Substitutions in a nanobody against CusF

The target was the copper-binding protein CusF from Alphaproteobacteria.

Target sequence: MKGMSGMAGMDKKAPAAKTGQGVGVITAIDAKANKLTIQHGPIPAVGWPAMTVAFKANPPTLLRGLRVGQRIGFDVKTQGMAAEVTAVRPQ

Starting nanobody, numbered sequentially along the chain: QVQLAESGGGLVQPGGSLRLSCSASGGTSGIAAMGWYRQAPGKQRELVASIFMNPGGVTNYADSVKGRFTISRDNVEKRVYLEMNNLKPEDTAVYYCNALKDADYYWGQGTQVTVSS

All structures and binding outcomes here are computed predictions, with no affinity measurements behind them.

Design 1 changed phenylalanine 52 to leucine in CDR2 and leucine 100 to serine in CDR3. Phe52 had rested against the target's Trp48, Pro49 and Met51, and Leu100 against the same tryptophan. Predicted affinity fell sharply, and the starting design remained the parent. No reliable binding pose emerged. Shrinking both side chains probably uncovered this hydrophobic patch, though their separate effects are unknown.

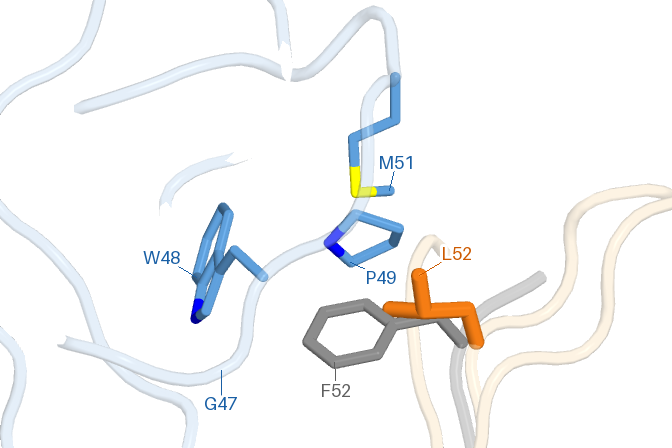
Phenylalanine 52 to leucine, overlaid on the parent's pose near target Trp48, Pro49 and Met51, with the old side chain gray, the new one orange and target residues blue. In every panel, a dashed line is a polar contact in that particular model; the discussion ignores those that don't recur across predictions.

Design 2 changed tyrosine 105 to valine in CDR3, where the ring had lain against the target's Ala82. It outperformed the parent in silico and replaced it. In a shifted pose, Val105 contacted the target's Met81 and Ala82 and formed a backbone hydrogen bond with its Gly3. The binder's Ala33 reached Met81, while Ser50 lost that contact and Tyr37 lost its hydrogen bond there. A smaller side chain may have let the surfaces settle together more comfortably.

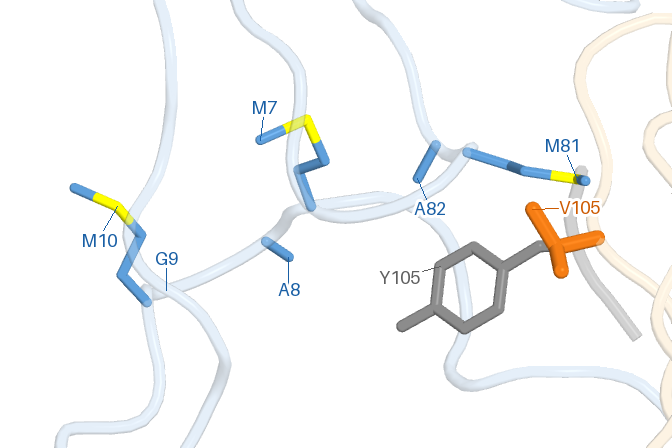
Tyrosine 105 to valine, with target Met7 to Met10, Met81 and Ala82.

Design 3 combined proline 55 to glycine in CDR2 with valine 105 to glutamine. Pro55 had no lasting target contact, while Val105 had engaged the target's Gly3, Met81 and Ala82. The pair was expected to enhance affinity and was carried forward. Gly55 only brushed the target's Pro49 and Ala50, and Gln105 its Met81 and Ala82. The pose moved again: the binder's Tyr37 regained its hydrogen bond and leaned against target Met81, and Leu47 met target Gly80, although other contacts lapsed. Better seating of the framework could explain the gain, but neither substitution can be credited alone.

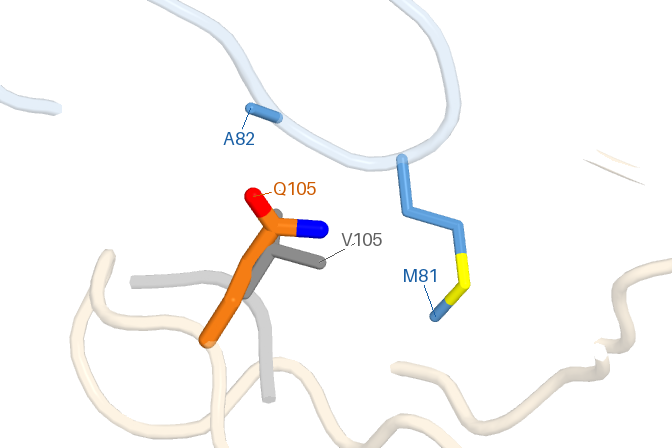
Valine 105 to glutamine, beside target Met81 and Ala82.

Design 4 changed asparagine 98 to aspartate and aspartate 104 to serine, both in CDR3. Asn98 had contacted the target's Met81, and Asp104 had formed salt bridges with its Lys35 and Lys56. The combination was expected to hurt badly and was dropped. The complex could not be modelled convincingly. Removing the lysines' charge partner and placing a charge beside a hydrophobic methionine were both plausible causes.

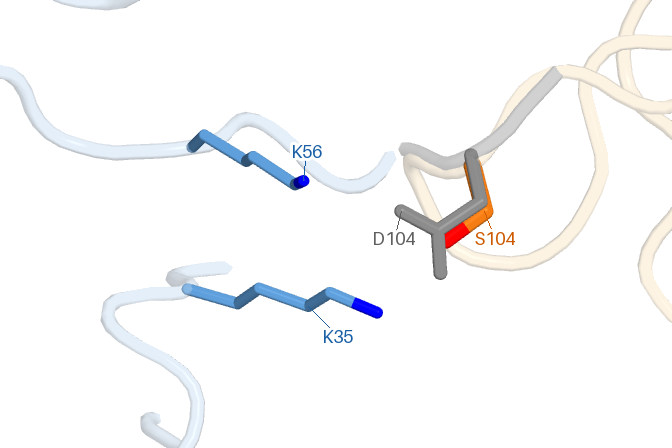
Aspartate 104 to serine, overlaid on the parent's pose near target Lys35 and Lys56.

Design 5 changed only aspartate 104 to lysine, at the residue paired with the target's Lys35 and Lys56. It underperformed the parent severely in silico and was discarded. Again there was no dependable pose. Charge reversal presumably replaced attraction with repulsion, and together with design 4 it suggested that these lysines favored an acidic partner.

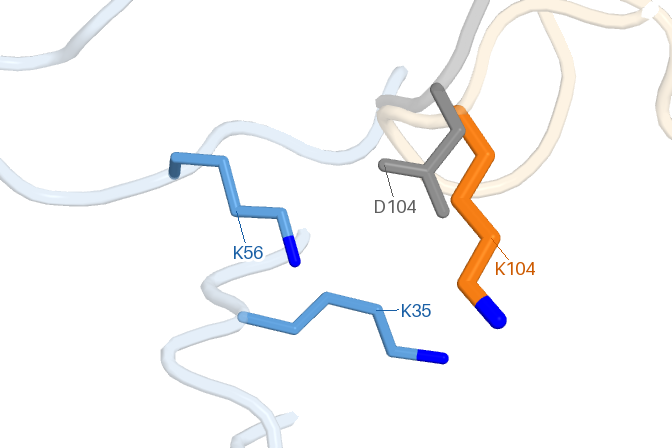
Aspartate 104 to lysine, facing target Lys35 and Lys56.

Design 6 changed glycine 35 to serine in CDR1, a position that had grazed the target's Met81. Predicted affinity rose, making this the new parent. Ser35 touched Met81 just as lightly, but the binder's Phe52 now reached that methionine as Asn98 drew back. Its Gln44 also met target Lys13, and Asn60 hydrogen-bonded to the backbone of target Gly47. The benefit looked indirect, perhaps because serine, being less flexible than glycine, steadied the binding face.

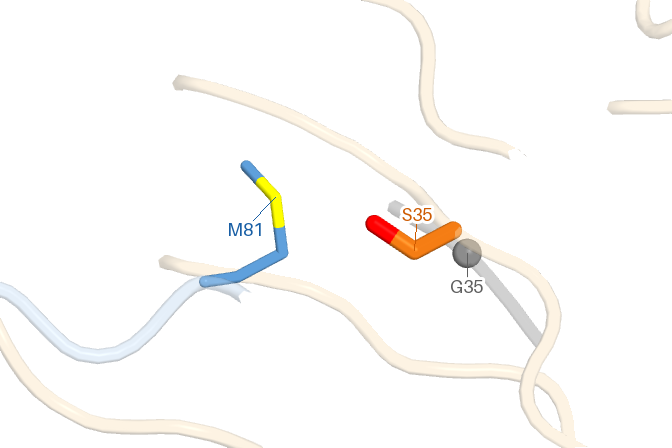
Glycine 35 to serine, near target Met81.

Design 7 changed alanine 32 to glutamine in CDR1, where the methyl group had sat against the target's Val53. This was expected to reduce affinity greatly, and the parent stood. Gln32 kept that contact and added a hydrogen bond to the backbone of target Ala54. However, the pose shifted, costing the binder's Tyr37 and Leu47 their packing with target Met81, and Asn60 its hydrogen bond. The longer side chain seemed to gain locally while unseating the framework.

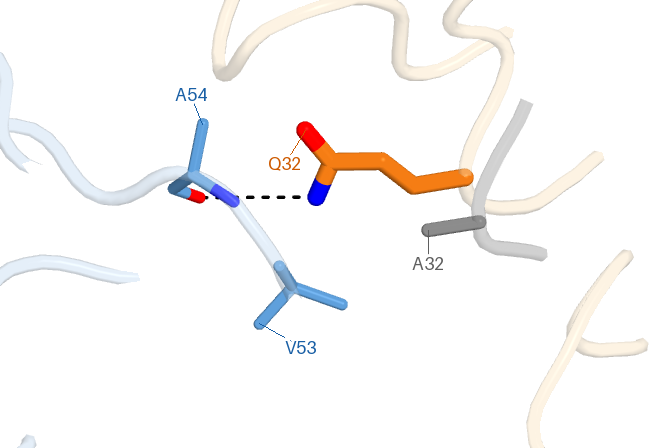
Alanine 32 to glutamine, with target Val53 and Ala54.

Design 8 changed alanine 32 to tyrosine, again opposite the target's Val53. Predicted affinity fell steeply, so alanine stayed. The ring spread over the target's Trp48, Met51 and Val53, and the binder's Asp102 gained a salt bridge to target Lys35. But in the altered pose, the binder's Leu100 moved from Trp48 to target Met81, and Tyr37 lost its packing there. Added bulk apparently disturbed a fit that was already snug.

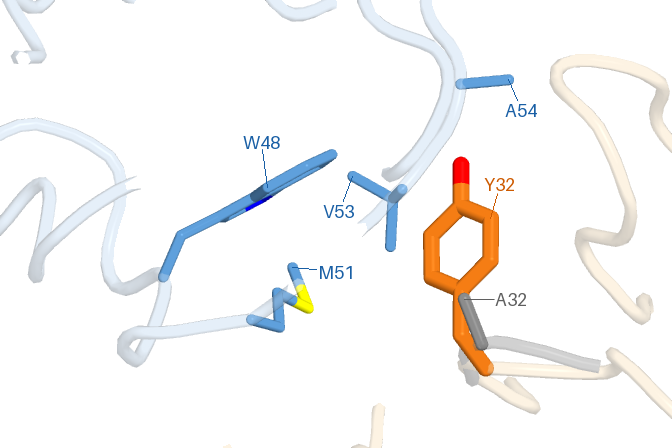
Alanine 32 to tyrosine, among target Trp48, Met51, Val53 and Ala54.

Design 9 paired glycine 55 to serine with alanine 103 to lysine in CDR3. Gly55 had skimmed the target's Pro49 and Ala50, while Ala103 had nestled among its Lys35, Ala54, Phe55 and Lys56. The design underperformed by a wide margin in silico and was set aside. The nanobody took a different pose, with Ser55 free of lasting contacts and Lys103 just reaching target Pro15. A long, positive side chain probably suited that lysine-flanked site poorly, although the serine may have contributed.

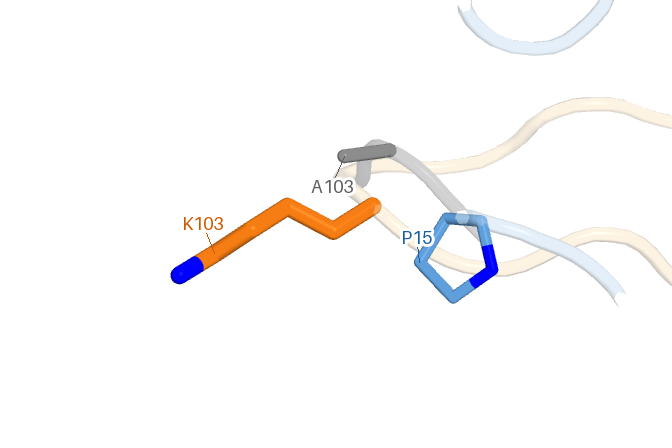
Alanine 103 to lysine, with the parent overlaid on the new pose near target Pro15.

Design 10 changed glutamine 105 to phenylalanine, at a position resting on the target's Ala82. The substitution was expected to hurt considerably and was not kept. Phe105 contacted the target's Ser5, Met81 and Ala82, but the binder's Tyr37 lost its packing with Met81. As with the original tyrosine, an aromatic ring here may have been too bulky for the framework to seat well.

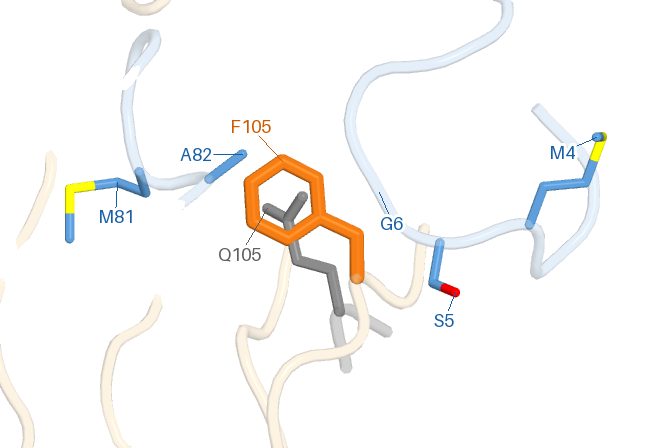
Glutamine 105 to phenylalanine, with target Met4 to Gly6, Met81 and Ala82.

Design 11 combined alanine 32 to glutamate with asparagine 54 to arginine in CDR2. Ala32 had contacted the target's Val53, and Asn54 had lightly touched its Pro49, Met51 and Thr52. Predicted affinity fell a long way, leaving the parent in place. Glu32 still met Val53 and Arg54 hydrogen-bonded to the Thr52 backbone, but the binder's Tyr37 again lost its packing with target Met81. This resembled the earlier enlargements of position 32, though arginine's share was not isolated.

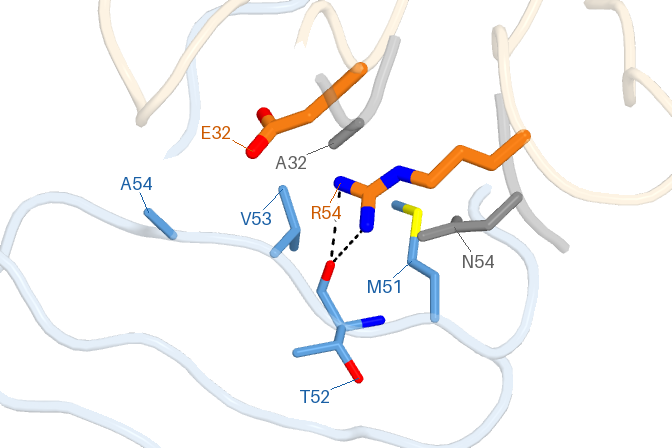
Alanine 32 to glutamate and asparagine 54 to arginine, along target Met51 to Ala54.

Design 12 changed valine 58 to isoleucine in CDR2, where valine had lain against the target's Pro49. It underperformed in silico, and valine was retained. Ile58 made the same contact, while the binder's Tyr37 no longer leaned on target Met81. The extra carbon may have nudged the fit, but the contacts offered no clear mechanism.

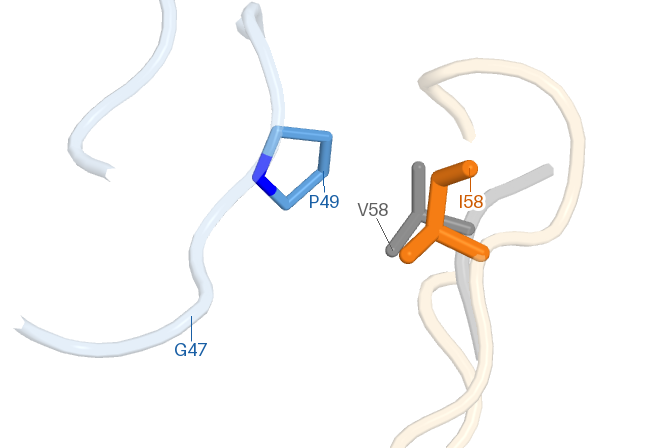
Valine 58 to isoleucine, near target Gly47 and Pro49.

Design 13 changed serine 50 to arginine in CDR2 and asparagine 98 to arginine. Ser50 had sat against the target's Met81, which Asn98 touched only faintly. These substitutions were expected to reduce affinity drastically and were abandoned. No trustworthy pose was found, probably because long, charged side chains were hard to accommodate around the methionine.

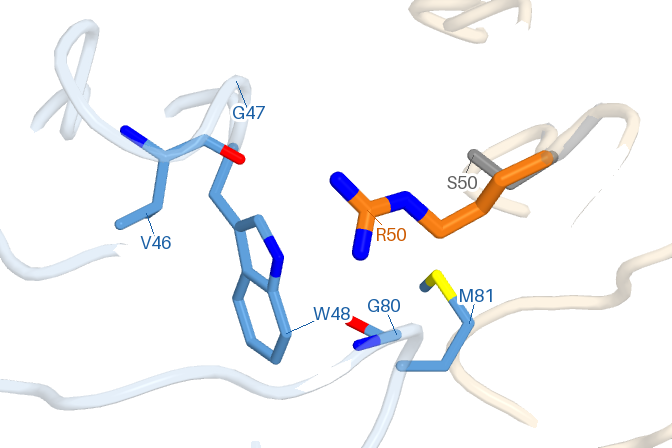
Serine 50 to arginine, overlaid on the parent's pose near target Val46 to Trp48, Gly80 and Met81.

Design 14 combined methionine 34 to leucine in CDR1 with asparagine 54 to leucine. Met34 had no persistent target contact, and Asn54 had grazed the target's Pro49, Met51 and Thr52. The pair was expected to help, and this design became the parent. Leu34 stayed off the interface, Leu54 brushed the target from Ala50 to Val53, and the binder's Asp102 gained a salt bridge with target Lys35. Leucine may have suited that largely nonpolar stretch, or position 34 may have adjusted the loops from within.

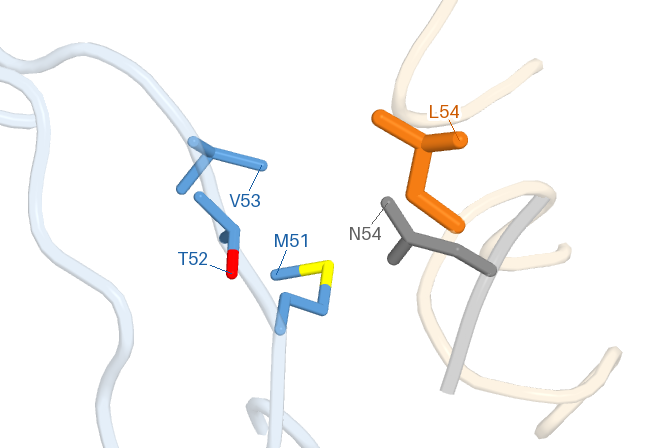
Asparagine 54 to leucine, beside target Met51, Thr52 and Val53.

Design 15 changed alanine 32 to phenylalanine. In this parent, Ala32 made only light contact with the target's Met51 and Val53. Predicted affinity fell markedly, and the substitution was rejected. Phe32 covered the target's Trp48, Met51 and Val53, and the binder's Leu100 reached target Met81, but Tyr37 lost its packing there and Ala103 lost target Lys35. Since polar, charged and aromatic replacements had all fared poorly, size was the likeliest common problem.

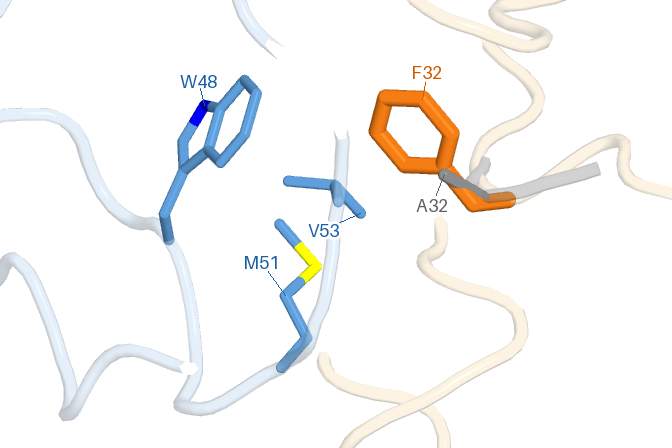
Alanine 32 to phenylalanine, with target Trp48, Met51 and Val53.

Design 16 changed serine 50 to threonine, at a residue then only just touching the target's Met81. Predicted affinity was essentially unchanged, so the parent was kept. The binder's Thr50 and Gln105 both made firmer contact with Met81. There seemed to be room for a methyl group, but little to gain from it.

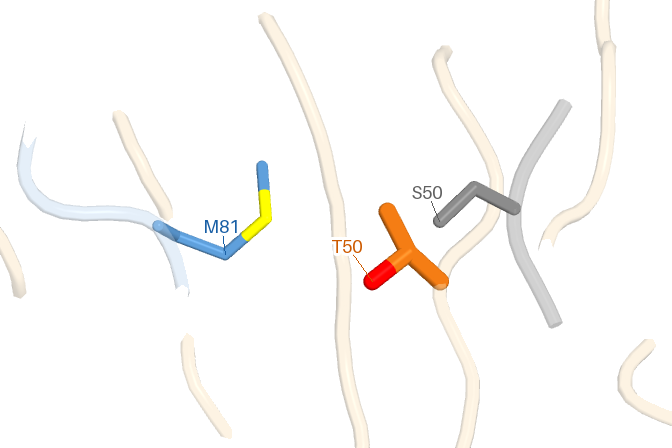
Serine 50 to threonine, next to target Met81.

Design 17 changed phenylalanine 52 to tryptophan. Phe52 had spanned the target's Trp48, Pro49, Met51 and Met81. The variant underperformed heavily in silico and went no further. Trp52 kept those partners, and the binder's Arg45 and Tyr96 picked up target Met7. However, Asn60 lost its hydrogen bond to target Gly47, Leu100 lost target Trp48, and Ala103 lost target Lys56. The larger ring probably wedged the surfaces apart.

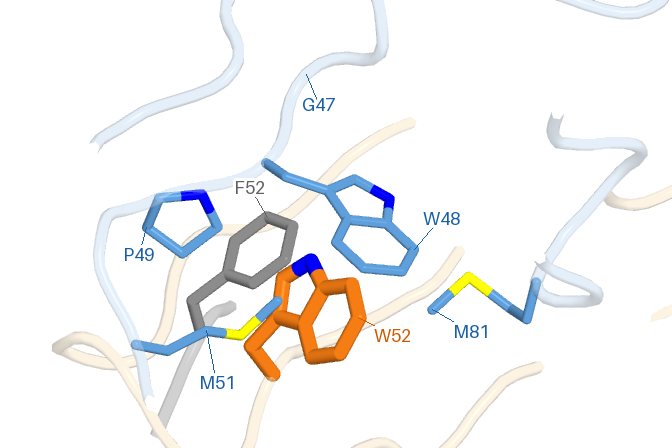
Phenylalanine 52 to tryptophan, among target Gly47, Trp48, Pro49, Met51 and Met81.

Design 18 paired alanine 33 to leucine in CDR1 with methionine 53 to isoleucine in CDR2. Ala33 had skimmed the target's Met81, and Met53 had no regular target contact. A large reduction in affinity was predicted, and neither substitution was kept. Leu33 pressed against Met81, Ile53 stayed clear of the target, and the binder's Leu47 lost target Gly80. Crowding was possible, but these modest changes did not explain so large a fall.

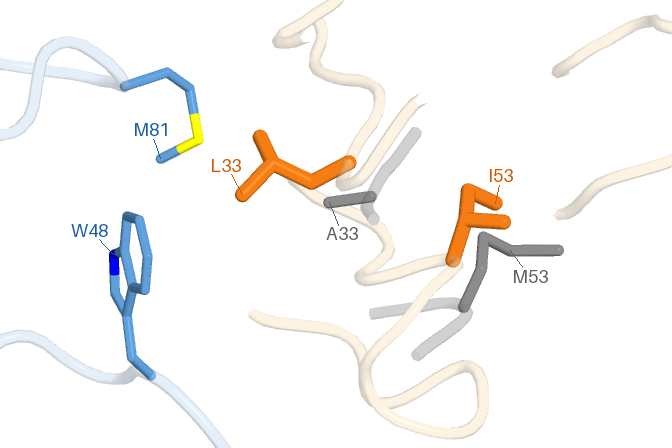
Alanine 33 to leucine and methionine 53 to isoleucine, with target Trp48 and Met81.

Design 19 changed glycine 55 to phenylalanine, where the loop had passed lightly over the target's Pro49, Ala50 and Met51. This was expected to hurt, and glycine remained. Phe55 found no stable partner, and the binder's Gln44 lost target Lys13. Like proline and serine here, phenylalanine stayed off the target, suggesting that glycine let the loop approach more closely.

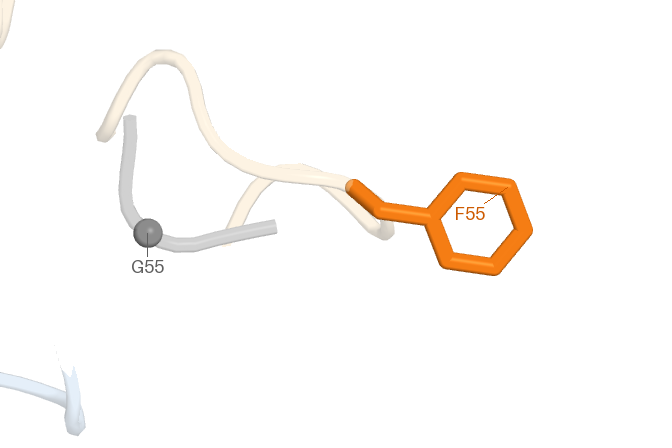
Glycine 55 to phenylalanine, with the parent overlaid on the new pose and no target residue close enough to draw.

Design 14 was the best overall, with a confidently modelled interface and much higher predicted affinity than the starting nanobody. It carried methionine 34 to leucine, glycine 35 to serine, asparagine 54 to leucine, proline 55 to glycine and tyrosine 105 to glutamine.

Final sequence: QVQLAESGGGLVQPGGSLRLSCSASGGTSGIAALSWYRQAPGKQRELVASIFMLGGGVTNYADSVKGRFTISRDNVEKRVYLEMNNLKPEDTAVYYCNALKDADQYWGQGTQVTVSS

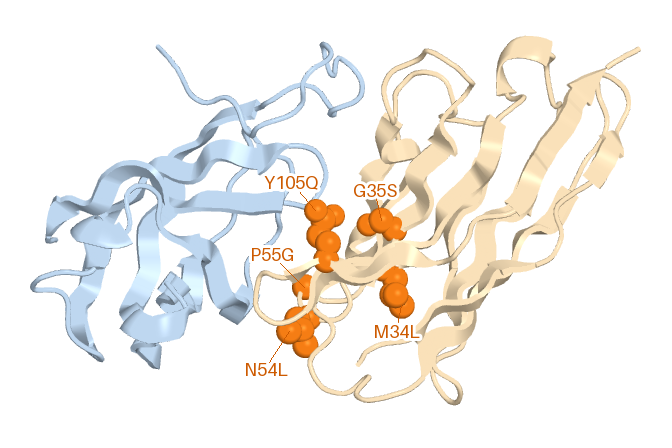
The final complex, with the target pale blue, the binder pale orange and side chains that differ from the start shown as orange spheres.

The predictions favored a binder that covered the target's Trp48, Pro49, Met51 and Met81 with closely fitting hydrophobic side chains: Phe52 centrally, Val58 against Pro49, Leu100 against Trp48, and the framework's Tyr37 and Leu47 against Met81. The binder's Tyr37, Gln44 and Asn60 added hydrogen bonds to the target backbone at Met81, Lys12 and Gly47, respectively. At the target's Lys35 and Lys56, the predictions favored acidic partners, Asp104 and Asp102, flanking a small Ala103.

Elsewhere on the binder they favored alanine at 32, serine at 35, serine or threonine at 50, glycine at 55 and a nonaromatic residue at 105; the leucines at 34 and 54 were supported only as a pair. They argued against positive charge facing the lysines, charged residues around Met81, and added bulk at 32, 52 or 58. New contacts from a larger side chain repeatedly came with lower predicted affinity when they cost existing ones, especially the packing of the binder's Tyr37 against the target's Met81.